Antibody Fv design against a gammaproteobacterial sigma factor

Target sequence: MVLELLEDIARLLEGLKPEVRKVFLMVQCDWLTYKLITKQMGISLRSVERYVAEALYYCSVLRYGANE

Starting Fv: VH: QVQLVQSGGEVKKPGASVKVSCKASGYGFSIGTISWVRQAPGQGLEWMGWIGLITGTTNYEQKFQGRVTMTTDTSTGTAYMELRSLTSDDTAVYYCARGARYDDGGVTGAYLAVWGQGTTVTVSS VL: DIQLTQSPDSLAVSLGERATINCKSSQSLYDDYTGKNDLAWYQQKPGQPPKLLIYWGSTRASGVPDRFSGSGSGTDFTLTISSLQAEDVAVYYCQQDYDEPITFGGGTKVDIK

This is the structural model for those sequences.
Amino acid sequence: MVLELLEDIARLLEGLKPEVRKVFLMVQCDWLTYKLITKQMGISLRSVERYVAEALYYCSVLRYGANE
Amino acid sequence: QVQLVQSGGEVKKPGASVKVSCKASGYGFSIGTISWVRQAPGQGLEWMGWIGLITGTTNYEQKFQGRVTMTTDTSTGTAYMELRSLTSDDTAVYYCARGARYDDGGVTGAYLAVWGQGTTVTVSS
Amino acid sequence: DIQLTQSPDSLAVSLGERATINCKSSQSLYDDYTGKNDLAWYQQKPGQPPKLLIYWGSTRASGVPDRFSGSGSGTDFTLTISSLQAEDVAVYYCQQDYDEPITFGGGTKVDIK
């Protein structure tokens, strides 16, 4: 179950740049704080926020774009 | 609901390694983080590091860097901590603990909401 | 590293009386981004793992009795047990997650007088 879900999520997120996808998974699935992610990824807090927003927008396009 | 069950206690000789398991189960298993915290006899709590269960991202406290390896098996919901080159100073109870998500968005606290029962590691010659 | 200094090291309190435990941080634990103080309190009874009591300085964890309250901000924090019960005999630890390494206070042992 969990392994199958992880594979499905990875496939759905293939359209994201690798760094954006990783940050998104760290937030949503590992529950890491933005501060920890800045240290782990070597990026600014603003970049973490931007990557999360980009990933969320991508996911919204997948949901609504598929219906067009 | 998450429950953490750890492997049994171990007696080791100096120079050996120990690998402690922590099985996470219940609702939402295999996501989030697992921290490892140890407590020497009669002493306080010492954080060793954490592992993100999904990405496998690790962060180790400096004094353990190079001696500790934290891993996960997402198919079983099990986390592992291996500590190498043991000395008597490593005699302690080793806990795994799970962080909790306390917000509705992208920021969580690293508060240790659920703890395993502890694994006693005794290092003696 | 952020050092947490607890006081007192131990205290004895009569049943039903108030117990007060202090935790002082070497630097502010107020996180401007979240608006929260990154401090937690744990209770540990002999032979048991720690149990989360308070997070964000003052937020009570689920299932924790109302007699436990956390207060303070920045560098100075207090855990208060308003009416000590027999089952509250334990060691209490503060913990910060403002910055790594995550650190704990040295502990405060609470006994019945």
């Amino acid at each position: 179950m969990v392994l199958e879900l992880l594979e499905d999520i990875a496939r759905l997120l293939e359209g994201l740049k690798p760094e954006v996808r990783k940050v998104f998974l760290m937030v949503q699935c590992d529950w890491l704080t933005y501060k920890l992610i800045t240290k782990q990824m070597g990026i600014s807090l603003r970049s973490v926020e931007r990557y999360v927003a980009e990933a969320l927008y991508y996911c919204s396009v997948l949901r609504y774009g598929a219906n067009e | 609901q998450v429950q953490l069950v750890q492997s049994g206690g171990e007696v080791k000789k100096p120079g050996a390694s120990v690998k402690v398991s922590c099985k996470a189960s219940g609702y939402g298993f295999s996501i989030g983080t697992i921290s490892w915290v140890r407590q020497a006899p009669g002493q306080g709590l010492e954080w060793m590091g954490w592992i993100g269960l999904i990405t496998g991202t690790t962060n180790y406290e400096q004094k353990f860097q190079g001696r500790v390896t934290m891993t996960t098996d997402t198919s079983t919901g099990t986390a592992y901590m291996e500590l190498r080159s043991l000395t008597s100073d490593d005699t302690a109870v080793y806990y795994c603990a799970r962080g909790a998500r306390y917000d509705d968005g992208g920021v969580t606290g690293a508060y240790l909401a659920v703890w395993g029962q502890g694994t006693t590691v005794t290092v003696s010659s | 590293d952020i050092q947490l200094t607890q006081s007192p090291d131990s205290l004895a309190v009569s049943l039903g009386e108030r117990a007060t435990i202090n935790c002082k941080s070497s630097q502010s634990l107020y996180d401007d981004y979240t608006g929260k103080n990154d401090l937690a309190w744990y209770q540990q009874k002999p032979g048991q793992p720690p149990k989360l009591l308070i997070y964000w300085g003052s937020t009570r964890a689920s299932g924790v009795p109302d007699r436990f309250s956390g207060s303070g901000s920045g560098t100075d924090f207090t855990l208060t047990i308003s009416s000590l019960q027999a089952e509250d005999v334990a060691v209490y630890y503060c913990q910060q997650d403002y910055d790594e390494p995550i650190t704990f206070g040295g502990g405060t042992k609470v006994d019945i007088k």

The site on the sigma factor centred on a loop, Trp31 to Thr33, and its flanking helices. The heavy chain covered Cys29 to Leu32, and the light chain lay against Tyr34, Lys35 and Lys39. Numbering is sequential along each chain, and residues named without a chain are the target's. All structures and outcomes here were computed from models of the interface, not measured.

Step 1 combined heavy-chain G52N, G106Y and G109N with light-chain Y33W. The glycines had grazed Asp30, Tyr34 and Thr33 respectively, while the tyrosine had rested against Tyr34 and Leu45 and hydrogen-bonded to Glu49. Against the starting design, predicted binding was far weaker, and the mutations were dropped. No reliable complex emerged, possibly because the glycine sites lacked room for side chains.

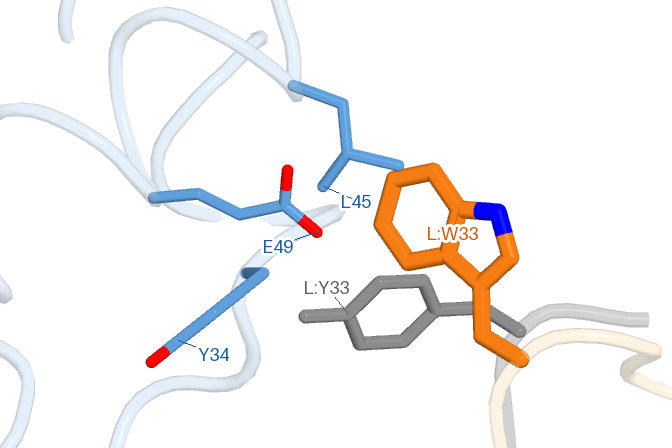
Light-chain Y33W laid onto the earlier pose, with the old side chain gray, the new one orange, and target Tyr34, Leu45 and Glu49 blue. These views use one predicted model apiece and draw its polar contacts as dashes; the text follows the consensus of the predictions, so the two can differ.

Step 2 made heavy-chain F29A, I54V, T58K and T108N. In that order, the old residues had touched Val2, packed against Leu6 and Cys29, brushed Gln40, and bonded to the Trp31 backbone. The set was predicted to enhance affinity and became the best design so far. Heavy-chain Val54 kept the isoleucine's contacts, the Val2 contact went, and heavy-chain Asn108 traded the hydrogen bond for packing against Trp31 and Thr33. A closer fit to the target loop may have helped.

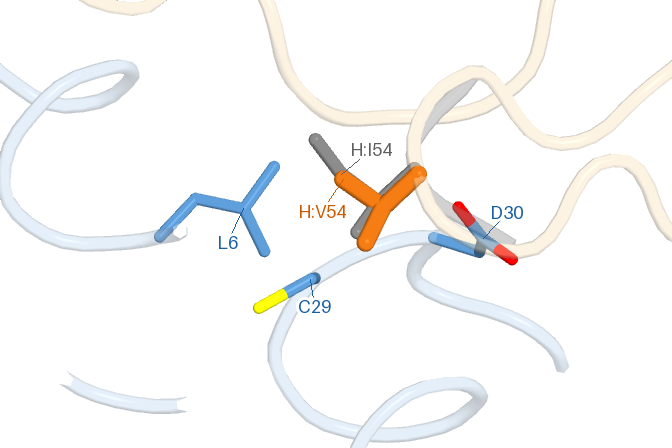
Heavy-chain I54V with target Leu6, Cys29 and Asp30.

Step 3 tried heavy-chain G28I, T57N and N108Y. The glycine had lacked a steady partner, the threonine had touched Met26 and Gln40, and the asparagine Trp31 and Thr33. The modelled antibody now bound less readily and was set aside. Heavy-chain Ile28 reached Trp31, but the other two positions let go of Gln40 and Thr33, which perhaps outweighed that gain.

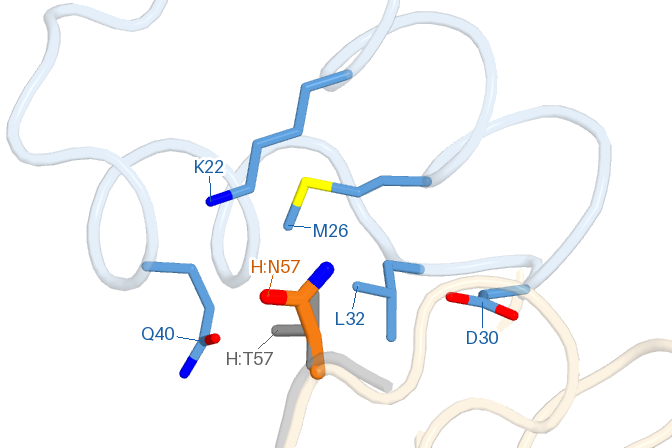
Heavy-chain T57N with target Met26, Asp30, Leu32 and Gln40.

Step 4 paired heavy-chain G52R and K58A, at positions in light contact with Asp30 and Gln40. The variant showed a large predicted affinity loss and was discarded. It could not be placed reliably. Although arginine complements aspartate in charge, there was probably too little space for it beside Asp30.

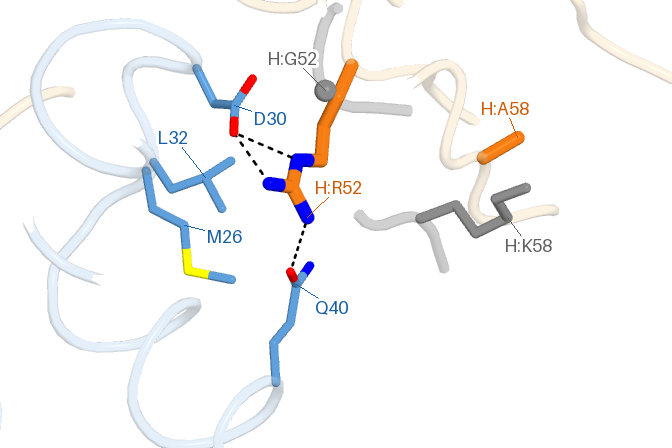
Heavy-chain G52R and K58A with target Met26, Asp30, Leu32 and Gln40.

Step 5 made heavy-chain G28V, W50Q and N108M. The glycine had no steady contact, the tryptophan had lain against Leu32 and Gln40, and the asparagine against Trp31 and Thr33. Predicted binding was about equivalent to the best design so far, which stayed. Both packing positions loosened, while heavy-chain Lys58 and Arg101 gained hydrogen bonds to Gln40 and Gln28, possibly compensating.

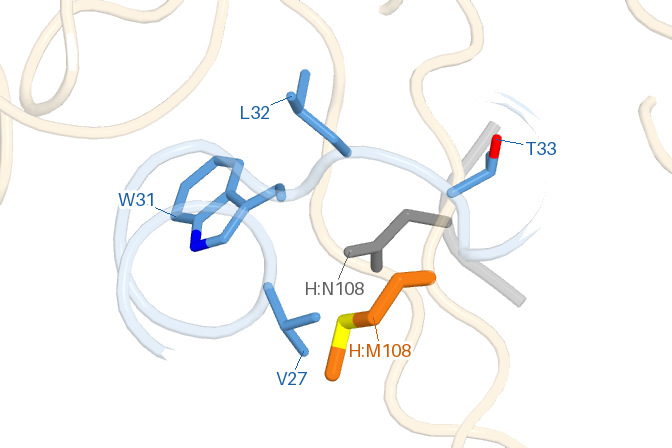
Heavy-chain N108M with target Val27, Trp31, Leu32 and Thr33.

Step 6 combined heavy-chain V54N and N108S with light-chain Y98R and E100Y. The valine had touched Leu6 and Cys29, the asparagine Trp31 and Thr33, the tyrosine's backbone Lys35, and the glutamate Leu36. The set was predicted to reduce affinity and was not kept. Both new heavy-chain residues added hydrogen bonds, but the Leu6 packing disappeared. Light-chain Arg98 put a positive charge beside Lys35, whose salt bridge to light-chain Asp31 broke, so repulsion probably contributed.

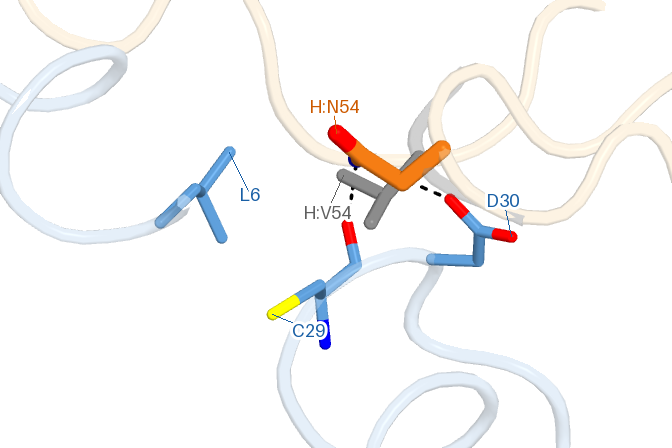
Heavy-chain V54N with target Leu6, Cys29 and Asp30.

Step 7 paired heavy-chain S30G with light-chain G35K, at positions that by then had no stable target contact. The antibody was now expected to bind more readily, and both mutations were carried forward. Heavy-chain Gly30 only grazed Val2, and the lysine found no partner. Elsewhere, heavy-chain Thr33 gained packing against Leu32 and heavy-chain Arg101 a bond to Gln28, suggesting an indirect effect through loop shape.

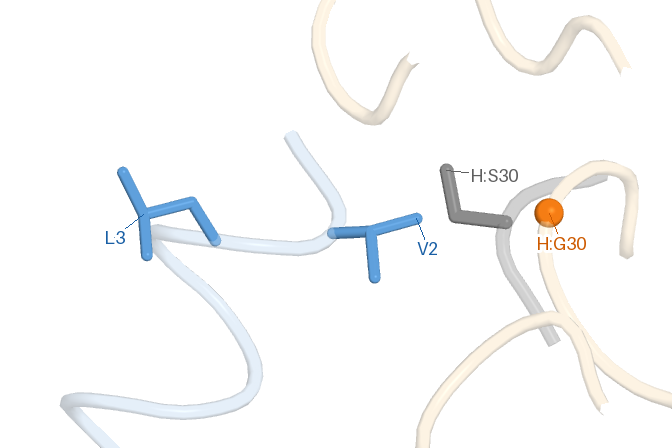
Heavy-chain S30G with target Val2 and Leu3.

Step 8 made heavy-chain I31G, T33S and A110S. The isoleucine had leaned on Trp31, the threonine had bonded to the Asp30 backbone and touched Leu32, and the alanine had brushed Thr33. The result was a predicted affinity gain, and all three were kept. Heavy-chain positions 31 and 33 gave up packing, but the backbone pairing with Asp30 survived, and heavy-chain Asn108 gained a bond to the Leu32 backbone. Smaller side chains may have let the target loop settle better.

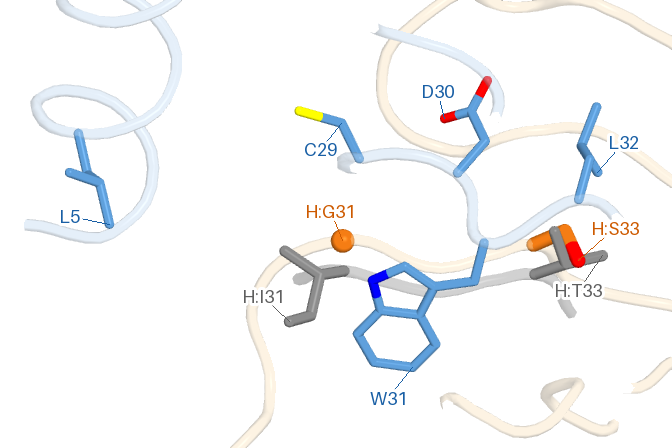
Heavy-chain T33S and I31G with target Cys29, Asp30, Trp31 and Leu32.

Step 9 paired heavy-chain G30E with light-chain Y98D. The glycine had skimmed Val2 and Trp31, and the tyrosine's backbone had bonded to Lys35. Computed binding roughly matched the best design so far, which was retained. Light-chain Asp98 kept that bond and added a salt bridge, perhaps worth little because Lys35 already had acidic partners.

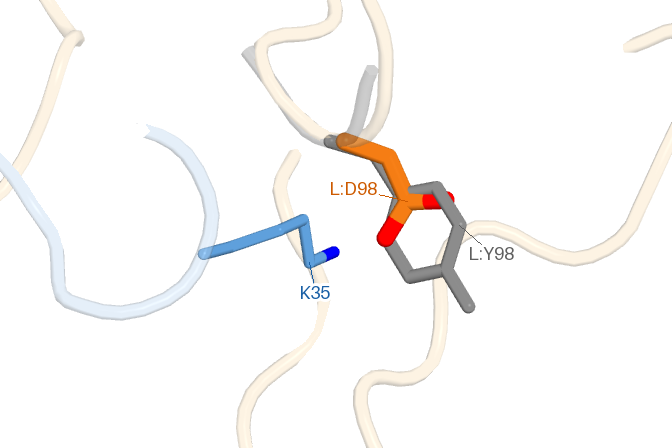
Light-chain Y98D with target Lys35.

Step 10 tried heavy-chain G52R and R98M, replacing the glycine beside Asp30 and an arginine lying against Trp31. The pair was predicted to reduce affinity sharply and was dropped. No dependable pose was found. Crowding near Asp30 was again plausible, though removing the arginine could also have mattered.

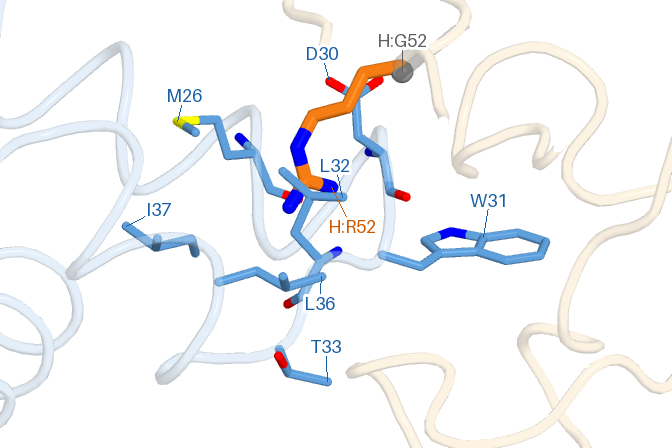
Heavy-chain G52R laid onto the earlier pose, with target Met26, Asp30, Trp31 and Leu32.

Step 11 made heavy-chain W50Y, T55K, R101F and S110Q. The tryptophan had touched Leu32 and Gln40, and the threonine had bonded to Asp30 while packing against Leu25 and Met26. The arginine had held Gln28 and Trp31, and the serine had grazed Thr33 and Leu36. The modelled antibody now bound far less readily and was rejected. Without a trustworthy pose the cause stayed uncertain, but lysine may have fitted the threonine's niche poorly, and phenylalanine could not supply the arginine's hydrogen bonds.

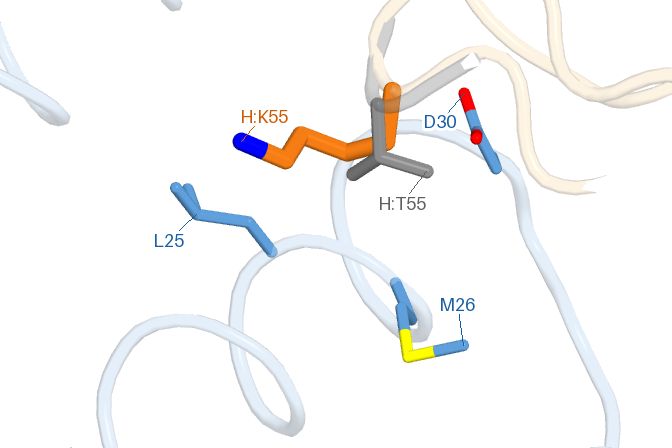
Heavy-chain T55K with target Leu25, Met26 and Asp30.

Step 12 paired heavy-chain G99N with light-chain D97V. The glycine had only just reached Trp31, and the aspartate had no lasting contact. This variant gained predicted affinity and became the best design so far. Heavy-chain Asn99 packed against Trp31 and bonded to the backbones of Asp30 and Trp31, whereas light-chain Val97 merely brushed Lys35. An amide suits exposed backbone, making the asparagine the likelier contributor, although neither mutation was tried alone.

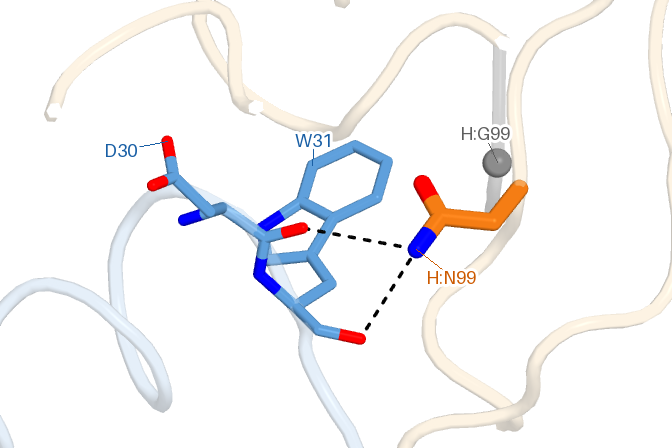
Heavy-chain G99N with target Asp30 and Trp31.

Step 13 made heavy-chain G31K, G32Y, S33F and S110A. The middle two positions had paired backbone to backbone with Cys29 and Asp30, and the outer two had made only glancing contacts. Against the best design so far, predicted binding was far weaker, and the set was dropped. The pairing persisted and both rings reached Trp31, but heavy-chain Arg98 and Asn99 lost their packing there, and the latter its bond to Asp30. The rings apparently displaced more useful contacts.

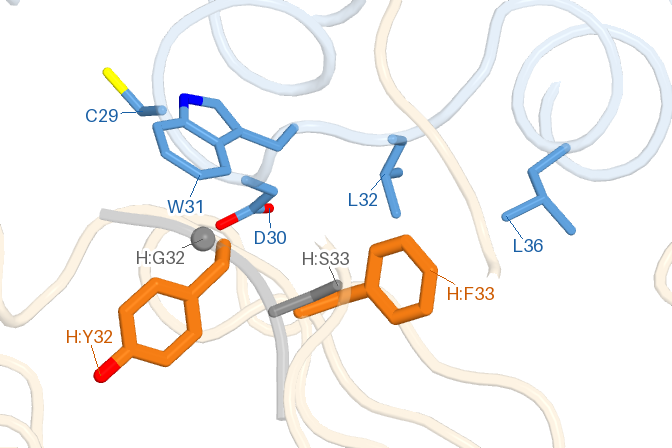
Heavy-chain S33F and G32Y with target Cys29, Asp30, Trp31, Leu32 and Leu36.

Step 14 tried heavy-chain G31S, G32A, S33T and W50D. The first glycine had grazed Cys29 and Trp31, the next two residues had supplied the backbone pairing, and the tryptophan had covered Leu32 and Gln40. The set was predicted to lower affinity and was left out. The three small replacements added packing, but heavy-chain Asp50 made no steady contact. Since glutamine had been tolerated there in step 5, the cost may have come from the negative charge or from the extra bulk at heavy-chain 31 to 33.

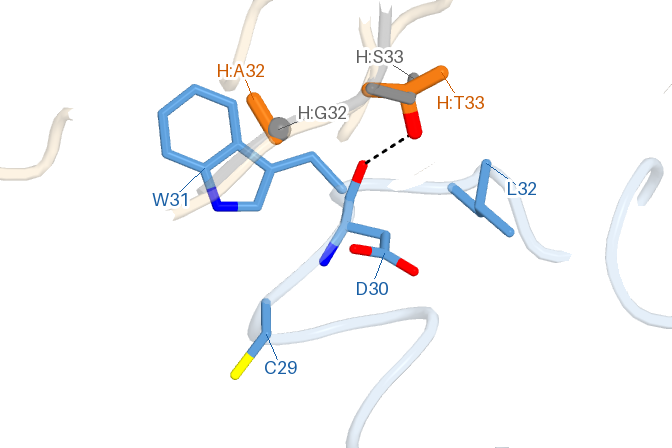
Heavy-chain G32A and S33T with target Cys29, Asp30, Trp31 and Leu32.

Step 15 combined heavy-chain T55V and N99R with light-chain Y98E and D99G. The threonine had bonded to Asp30, the asparagine to the Asp30 and Trp31 backbones, and the tyrosine's backbone to Lys35, while the aspartate had paired with Lys39. The antibody was now expected to bind less readily, and nothing was kept. Heavy-chain Val55 still packed but lacked the hydroxyl for Asp30, heavy-chain Arg99 lost the asparagine's bonds, and the Lys39 salt bridge vanished. A new bridge from light-chain Glu98 to Lys35 seemingly could not repay these losses.

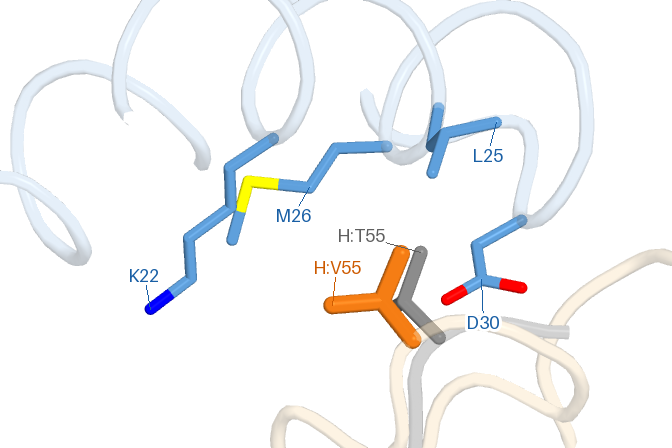
Heavy-chain T55V with target Lys22, Leu25, Met26 and Asp30.

Step 16 paired heavy-chain A100L, at a position brushing Trp31, with light-chain Y98F, at one bonded through its backbone to Lys35. Predicted affinity came out about level, and the best design so far stood. The contacts were unchanged, suggesting that neither the added bulk nor the missing hydroxyl mattered much.

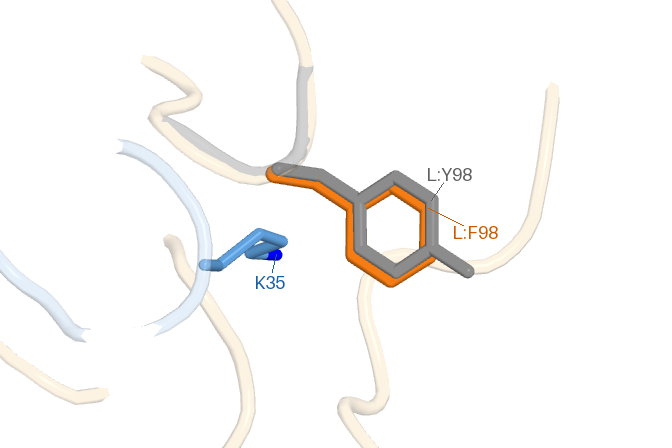
Light-chain Y98F with target Lys35.

Step 17 made heavy-chain G52S, L53P and N99S. The glycine had sat beside Asp30, the leucine's backbone had bonded to it, and the asparagine had held both Asp30 and Trp31. Predicted binding was far weaker than for the best design so far, and the set was discarded. No reliable complex was obtained. Proline has no backbone NH to offer Asp30, a plausible cause, though either serine may have contributed.

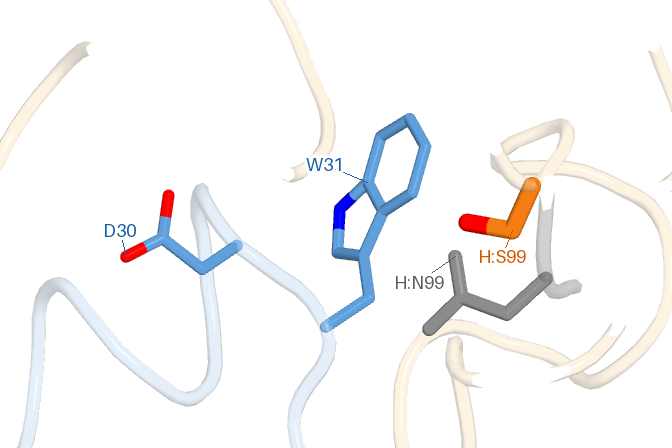
Heavy-chain N99S with target Asp30 and Trp31.

The best design overall came from step 12 and was predicted to bind far better than the start. It carried heavy-chain F29A, S30G, I31G, T33S, I54V, T58K, G99N, T108N and A110S, with light-chain G35K and D97V.

Final Fv: VH: QVQLVQSGGEVKKPGASVKVSCKASGYGAGGGSISWVRQAPGQGLEWMGWIGLVTGTKNYEQKFQGRVTMTTDTSTGTAYMELRSLTSDDTAVYYCARNARYDDGGVNGSYLAVWGQGTTVTVSS VL: DIQLTQSPDSLAVSLGERATINCKSSQSLYDDYTKKNDLAWYQQKPGQPPKLLIYWGSTRASGVPDRFSGSGSGTDFTLTISSLQAEDVAVYYCQQVYDEPITFGGGTKVDIK

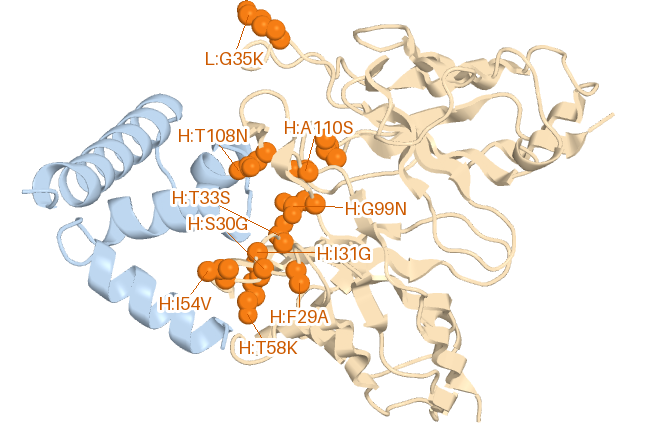
The final complex, with the target pale blue, the antibody pale orange, and side chains that differ from the start as orange spheres.

The predictions favored a close, hydrogen-bonded fit around target Cys29 to Leu32. That meant small residues at heavy-chain 30 to 33, with the last two pairing with the target backbone. Around Asp30, they favored glycine at heavy-chain 52, backbone hydrogen bonds from heavy-chain 53 to 55, an aliphatic side chain at heavy-chain 54 for Leu6, and threonine at heavy-chain 55. Heavy-chain Asn99, Arg101 and Asn108 bonded to target backbone and, with heavy-chain Arg98, packed around Trp31, while heavy-chain Trp50 and Thr57 met Gln40. Light-chain Asp31, Asp38 and Asp99 supplied negative charge for Lys35 and Lys39, and light-chain Tyr33 reached Tyr34 and Glu49.

Because the mutations came in groups, individual blame remained an inference. The predictions disfavored variants with a side chain at heavy-chain 52, proline at heavy-chain 53, aromatic rings at heavy-chain 32 and 33, no hydroxyl at heavy-chain 55, or a positive charge beside target Lys35.